The target was the glycine cleavage system H protein from Bdellovibrionales.

Target sequence: MGFHVPEDLYYTKEHEWAQVDENIVTVGLTEFAQDQLGEVVYVDLPEEGQKVTQGQTFGVVESVKAVSDLFAPVSGTVIEVNSSLLDDPSSLNDDPNNDGWLVRIEMDSEKELANLLRAPEYKKLISEK

Starting nanobody, numbered sequentially along the chain: QVQLVESGGGLVQAGGSLRLSCAASGFTINTGRIAWYRQAPGKEREWVAAIDMKRGTIKYADSVKGRFTISRDNAKNTVYLQMNSLKPEDTAVYYCYVWIGGSYWGQGTQVTVSA

Computed backbone of the complex, before any changes:
Amino acid sequence: MGFHVPEDLYYTKEHEWAQVDENIVTVGLTEFAQDQLGEVVYVDLPEEGQKVTQGQTFGVVESVKAVSDLFAPVSGTVIEVNSSLLDDPSSLNDDPNNDGWLVRIEMDSEKELANLLRAPEYKKLISEK
Amino acid sequence: QVQLVESGGGLVQAGGSLRLSCAASGFTINTGRIAWYRQAPGKEREWVAAIDMKRGTIKYADSVKGRFTISRDNAKNTVYLQMNSLKPEDTAVYYCYVWIGGSYWGQGTQVTVSA
């Protein structure tokens, strides 16, 4: 009935999703976020090895109509960056939950997951606008 | 202390030209990406062009390709937007923008193109 919100993910209030597999967290933008942004023209992501902090900006997405900071869902070290987005960011719009992933973070502490939303809370957030 | 200051806006007749400047301080432009956006009254902000020194690329919005040229002067730490063949629909406040650990916008410079 609306945007696709996978049940197995964690979410930020800033519209990032986080997929947790042991201590590795894959981060991307939600379907709602890419819809609000419109056509993405540029993304700037951190380098591998860079430290990120939960709730702090780690990058930026620029679209034809807006600029949006990217906020880290967890603290840790960036271990992989989706370099295809640096050349052609269209997957952020076309396949936000799969090919449109942004970074992978080796998280410092799973305790920070308690600060994130699960799908029911995130669905409520985006339905209230 | 990252700052961007636009200048060079003004009133020009359709078909005319203007050159905008974006003077940067608090960072060195040769390592980053600077974008130009514009916003007309009552409309959403619109991406116009960008120069990315990190990737070595320059990109333009379709609406300005062939008419606008972005360039830089590293010694002056300044990015330029040369706007030729101006149209009334180019009327807007033009902003330069950089992301360097956070988003930074200039104050804007008004461009008005009369028919």

All structures and effects on binding described here were predicted by computer rather than measured.

## Trial 1: R33K and Y97F

The nanobody mutations R33K in CDR1 and Y97F in CDR3 were together predicted to impair binding. Both were conservative: lysine kept the positive charge without arginine's broad guanidinium group, and phenylalanine kept the ring without tyrosine's hydroxyl. Neither the starting design nor the variant could be placed reliably on the target, so no particular contact could be blamed. The starting design remained the parent sequence, the one on which further mutations were made.

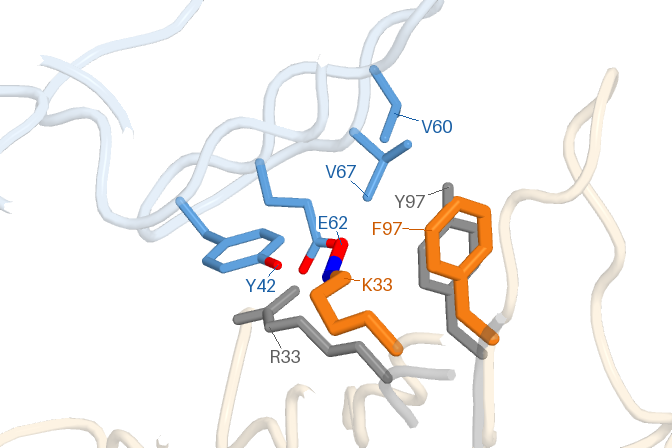
Binder mutations R33K and Y97F are shown with target residues Y42, V60, E62 and V67, with old side chains in gray, new ones in orange and the target's residues in blue. These views use one predicted model apiece and draw its polar contacts as dashes; the text goes by what most predictions agree on, which may be fewer bonds.

## Trial 2: D52N and Y97N

Combining D52N in CDR2 with Y97N was predicted to be damaging. The first mutation removed a negative charge with little change in shape, while the second replaced an aromatic ring with a short amide. The binding mode stayed uncertain, and the two effects could not be separated. Neither mutation was kept.

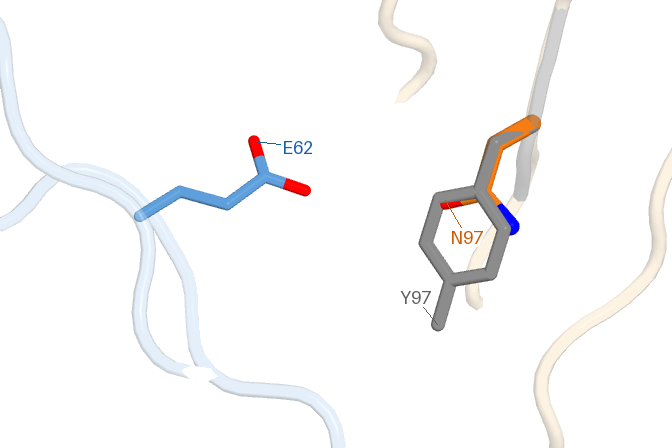
Binder mutation Y97N is shown with target E62, with the old binder laid onto the new pose.

## Trial 3: Y97M and W99Y

Two CDR3 mutations, Y97M and W99Y, were predicted to impair binding as a pair. Methionine offered a flexible, nonpolar chain in place of a rigid ring, and tyrosine offered less aromatic surface than tryptophan. With no dependable model of the complex, it was unclear which difference mattered. The parent sequence was retained.

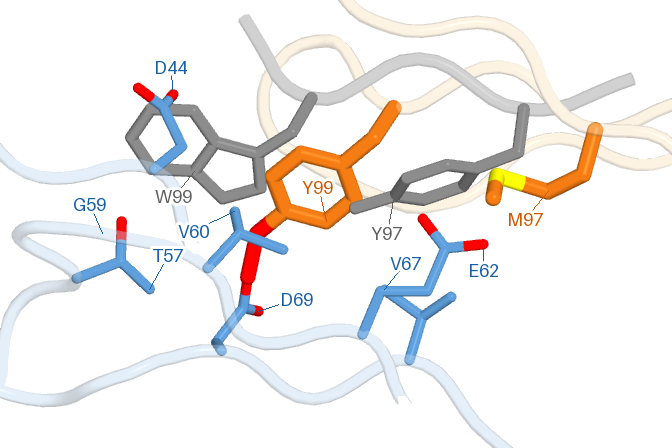
Binder mutations Y97M and W99Y are shown with target residues including D44, V60, E62, V67 and D69.

## Trial 4: R55P

On its own, R55P in CDR2 was predicted to be damaging. Proline removed a long, charged side chain and a backbone NH, and it also restricted the shapes open to the loop. Any of these could have contributed, but there were no trustworthy contacts to decide among them. R55 stayed.

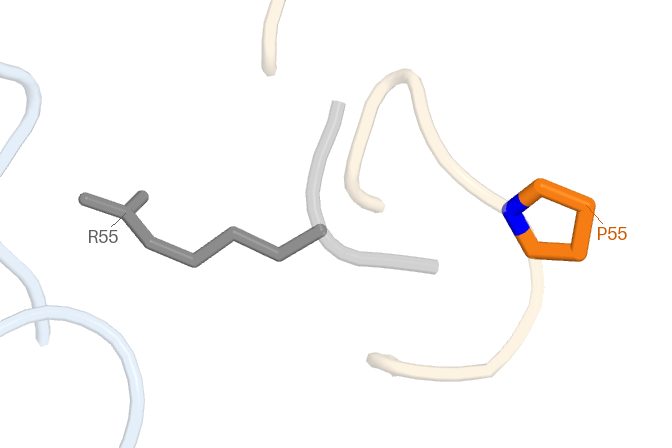
Binder mutation R55P is shown with the old binder laid onto the new pose, with no target residue close enough to be drawn.

## Trial 5: R55K and G101D

Binding was predicted to be impaired by R55K together with G101D. Lysine preserved the charge in CDR2, whereas aspartate added a negative charge to CDR3 and replaced a flexible glycine. The nanobody's position on the target was still unresolved, leaving the result unexplained. Both mutations were dropped.

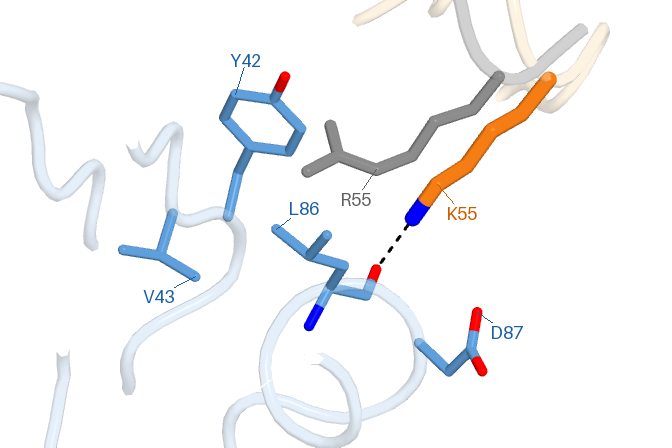
Binder mutation R55K is shown with target residues Y42, V43, L86 and D87.

## Trial 6: Y97H and W99Y

The pairing of Y97H with W99Y was predicted to be damaging. Both CDR3 positions kept aromatic side chains capable of hydrogen bonding, but each became smaller, and no clear binding mode emerged. Because W99Y was also present in trial 3, neither result revealed the effect of position 97 alone. The parent sequence was unchanged.

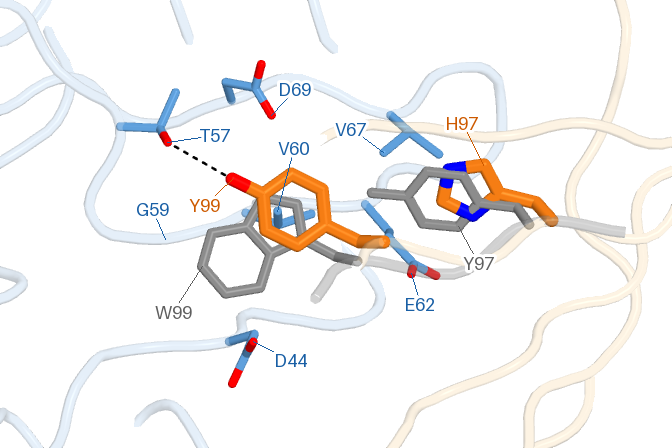
Binder mutations Y97H and W99Y are shown with target residues including D44, V60, E62, V67 and D69.

## Trial 7: R55M and W99M

Introducing R55M and W99M was predicted to impair binding. Methionine retained much of arginine's length without its charge, and some of tryptophan's hydrophobicity without its flat ring or NH donor. The modelled complex was too uncertain to show which loss counted, and the variant was set aside.

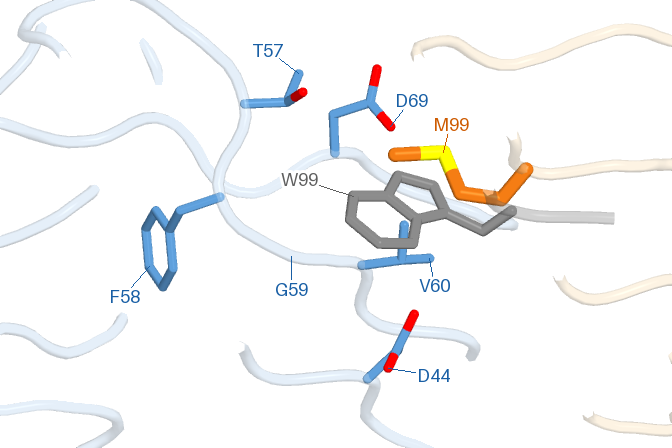
Binder mutation W99M is shown with target residues D44, T57, F58, G59, V60 and D69.

## Trial 8: Y97D

The single mutation Y97D was predicted to be damaging. Reliable contacts were again lacking, but this time position 97 had changed alone. Phenylalanine, asparagine, methionine and histidine had also appeared there in poorer variants, always alongside another mutation. The pattern was consistent with a need for both tyrosine's ring and its hydroxyl, though it did not establish one. Y97 was retained.

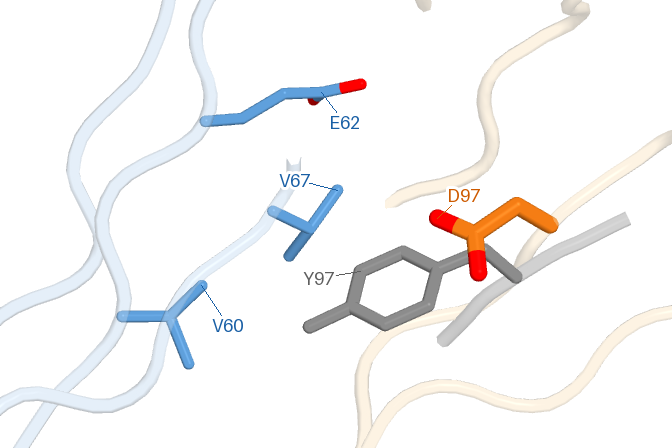
Binder mutation Y97D is shown with target residues V60, E62 and V67.

## Trial 9: D52P

D52P was predicted to impair binding. It exchanged a carboxylate, which can accept hydrogen bonds, for a nonpolar ring that constrains the backbone. Together with trial 2, this hinted that aspartate suited this CDR2 position, although the uncertain pose offered no structural explanation. The starting design was still the parent sequence.

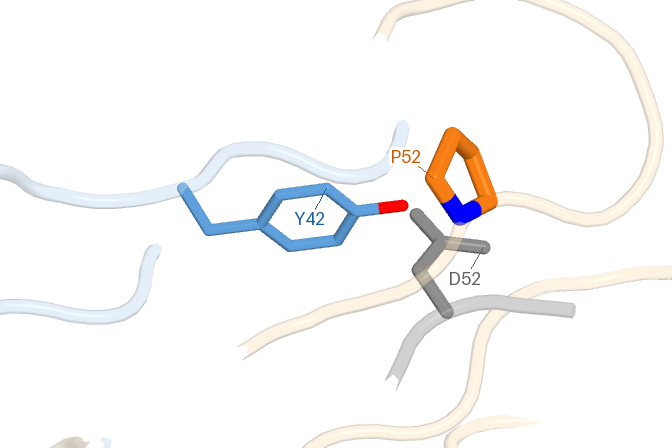
Binder mutation D52P is shown with target Y42.

## Trial 10: G32N

In CDR1, G32N was predicted to be advantageous. The complex could now be modelled with confidence, yet N32 itself made no consistent contact with the target. The benefit was therefore presumably indirect: replacing glycine may have narrowed the loop's range of shapes and helped to position its neighbors. The G32N variant became the parent sequence.

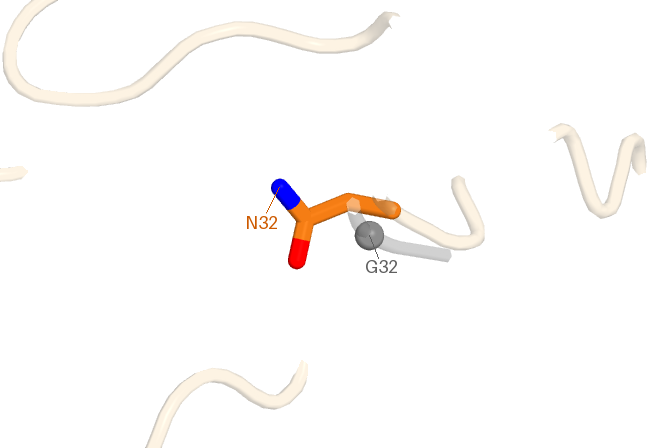
Binder mutation G32N is shown, with no target residue close enough to be drawn.

## Trial 11: T31G and K59Q

Adding T31G in CDR1 and K59Q in CDR2 was predicted to improve binding greatly. Position 31 had no persistent contact with the target before or after. The binder's K59 had only grazed target D87, whereas Q59 formed a hydrogen bond to the backbone of target V41, in a strand. A neutral amide is well suited to such a partner, since it can donate or accept a hydrogen bond without bringing a charge into the interface.

Other contacts shifted too. Binder R33 now packed against target E62, while framework residue Y37 gave up its hydrogen bond to E62 and formed one to the backbone of target S63. The Q59 bond and this rearrangement plausibly contributed, but a more flexible CDR1 might also have helped, and neither mutation was tested alone. Both were carried forward.

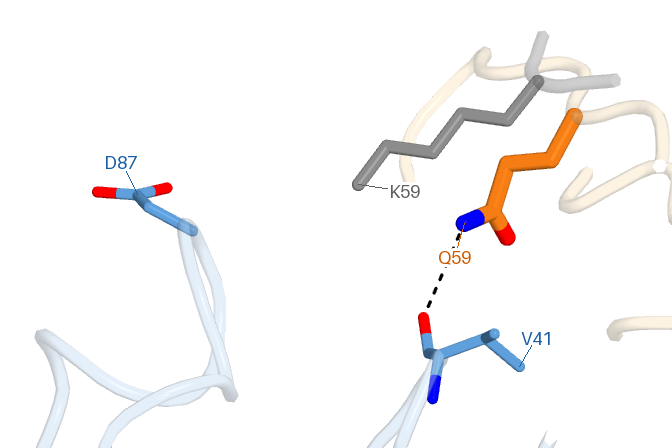
Binder mutation K59Q is shown with target residues V41 and D87.

## Trial 12: S103I

The CDR3 mutation S103I was predicted to be strongly advantageous. Serine had made only glancing contact with target V67 and D69, while isoleucine packed against V67, S68 and D69 along a target strand. Its larger, branched hydrocarbon side chain probably covered surface that serine had left exposed, particularly the nonpolar side chain of V67.

Three hydrogen bonds also appeared elsewhere: from binder Y37 to the backbone of target A66, from binder D52 to target Y42, and from binder Y97 to target E62. Better packing at one position thus seemed to seat the whole nanobody more closely. The bonds involving D52 and Y97 also suggested, in hindsight, why earlier variants that replaced them may have suffered. S103I joined the parent sequence.

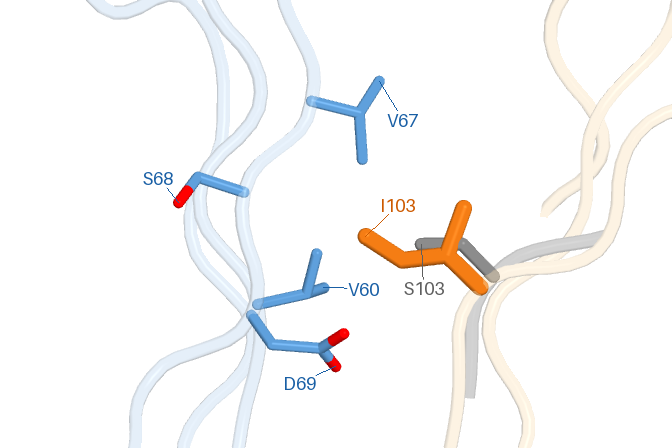
Binder mutation S103I is shown with target residues V60, V67, S68 and D69.

## Trial 13: R33S

R33S was predicted to impair binding severely. In the parent sequence, this CDR1 arginine lay against target Y42 and E62 and formed a salt bridge with E62. With serine, the complex could no longer be modelled reliably. A short, neutral side chain presumably could supply neither the packing nor the charge pairing, and the mutation was rejected.

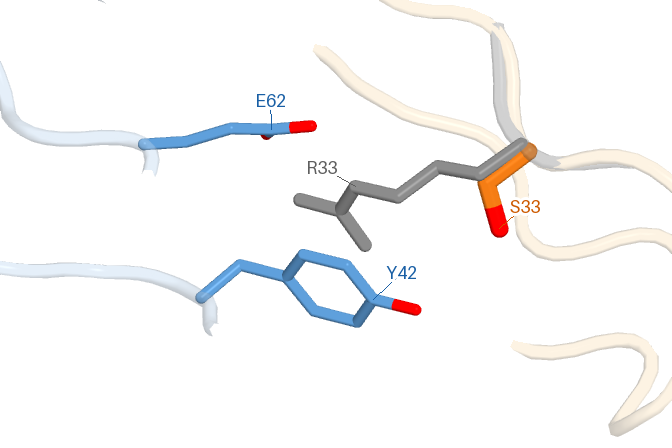
Binder mutation R33S is shown with target residues Y42 and E62, with the variant laid onto the earlier design's pose.

## Trial 14: R33V

R33V was predicted to be highly damaging, and it too left the nanobody without a well-defined position. Valine offered nonpolar surface, but lacked arginine's reach toward target Y42 and its charge for target E62. The serine and valine results suggested that a small side chain was inadequate whether polar or hydrophobic. Even lysine had appeared in a poorer variant in trial 1, though with a second mutation and a different parent sequence. R33 was kept.

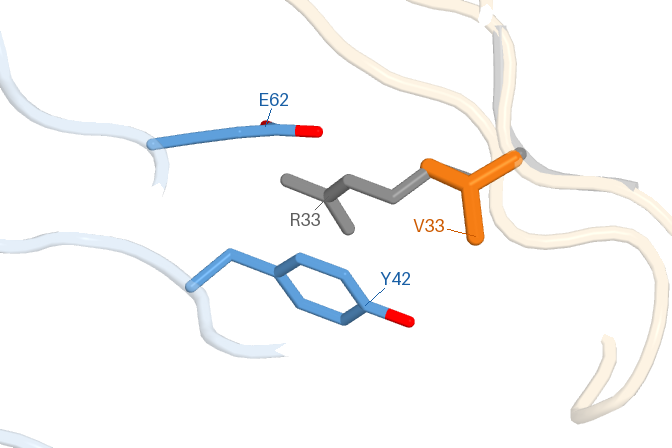
Binder mutation R33V is shown with target residues Y42 and E62, with the variant laid onto the earlier design's pose.

## Trial 15: D52V and Q59Y

Together, the CDR2 mutations D52V and Q59Y were predicted to impair binding greatly. In the parent sequence, D52 hydrogen-bonded to target Y42 and Q59 to the backbone of neighboring V41, whereas the variant had no dependable binding mode. Valine's side chain could not form a hydrogen bond, and tyrosine would have held its polar group farther out on a bulky ring. Two attachments to the same strand may thus have been lost at once, though their shares could not be separated. Neither mutation was adopted.

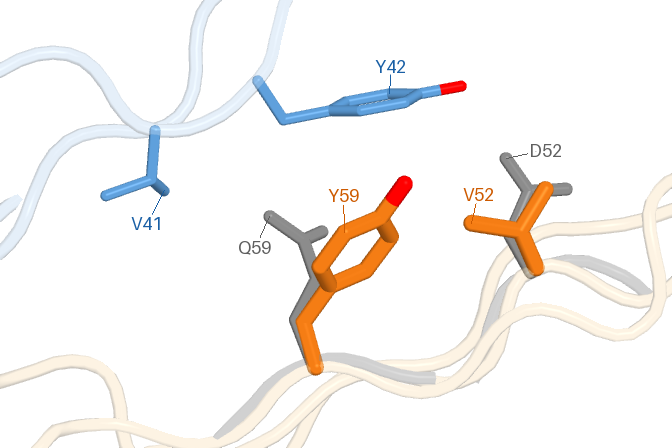
Binder mutations D52V and Q59Y are shown with target residues V41 and Y42, with the variant laid onto the earlier design's pose.

## What the predictions favored

The best design came from trial 12 and carried T31G, G32N, K59Q and S103I. It was predicted to bind far better than the starting nanobody, with a confidently modelled interface.

Final sequence: QVQLVESGGGLVQAGGSLRLSCAASGFTINGNRIAWYRQAPGKEREWVAAIDMKRGTIQYADSVKGRFTISRDNAKNTVYLQMNSLKPEDTAVYYCYVWIGGIYWGQGTQVTVSA

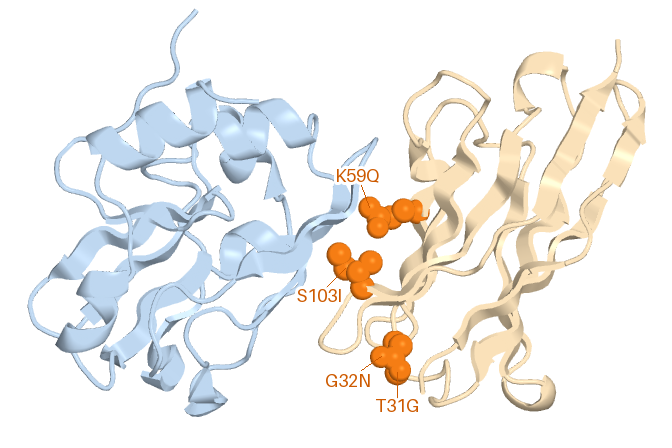
The whole final complex is shown with the target in pale blue, the binder in pale orange and the side chains that differ from the start as orange spheres.

The predictions favored a binder that combined nonpolar packing with well-placed polar groups along the target's strands. Target V67 was a focus of packing, met by binder Y37, Y97, I103 and W105, and isoleucine served much better than serine at 103. Target E62 paired with a long, positive side chain at binder position 33 and a tyrosine hydroxyl at 97. Target Y42 and the V41 backbone were matched by compact hydrogen-bonding groups, D52 and Q59. The large ring of binder W99 covered target D44, F58, G59 and V60 and hydrogen-bonded to D69, while binder R55 rested against target L86.

The framework also contributed, although it was never varied. Binder Y37 bonded to the backbone of target S63 and A66, and binder E44 formed a salt bridge with target K65. Binder W47 packed against target V41 and V64 and shared a backbone hydrogen bond with V64. In CDR1, asparagine was preferred to glycine at 32 despite making no steady contact.

The predictions argued against short, uncharged residues at binder position 33, proline at 52 or 55, aspartate at 97, and the combined replacement of D52 and Q59 with valine and tyrosine. They also favored keeping tryptophan at 99, though more tentatively, because it was only ever changed alongside another residue.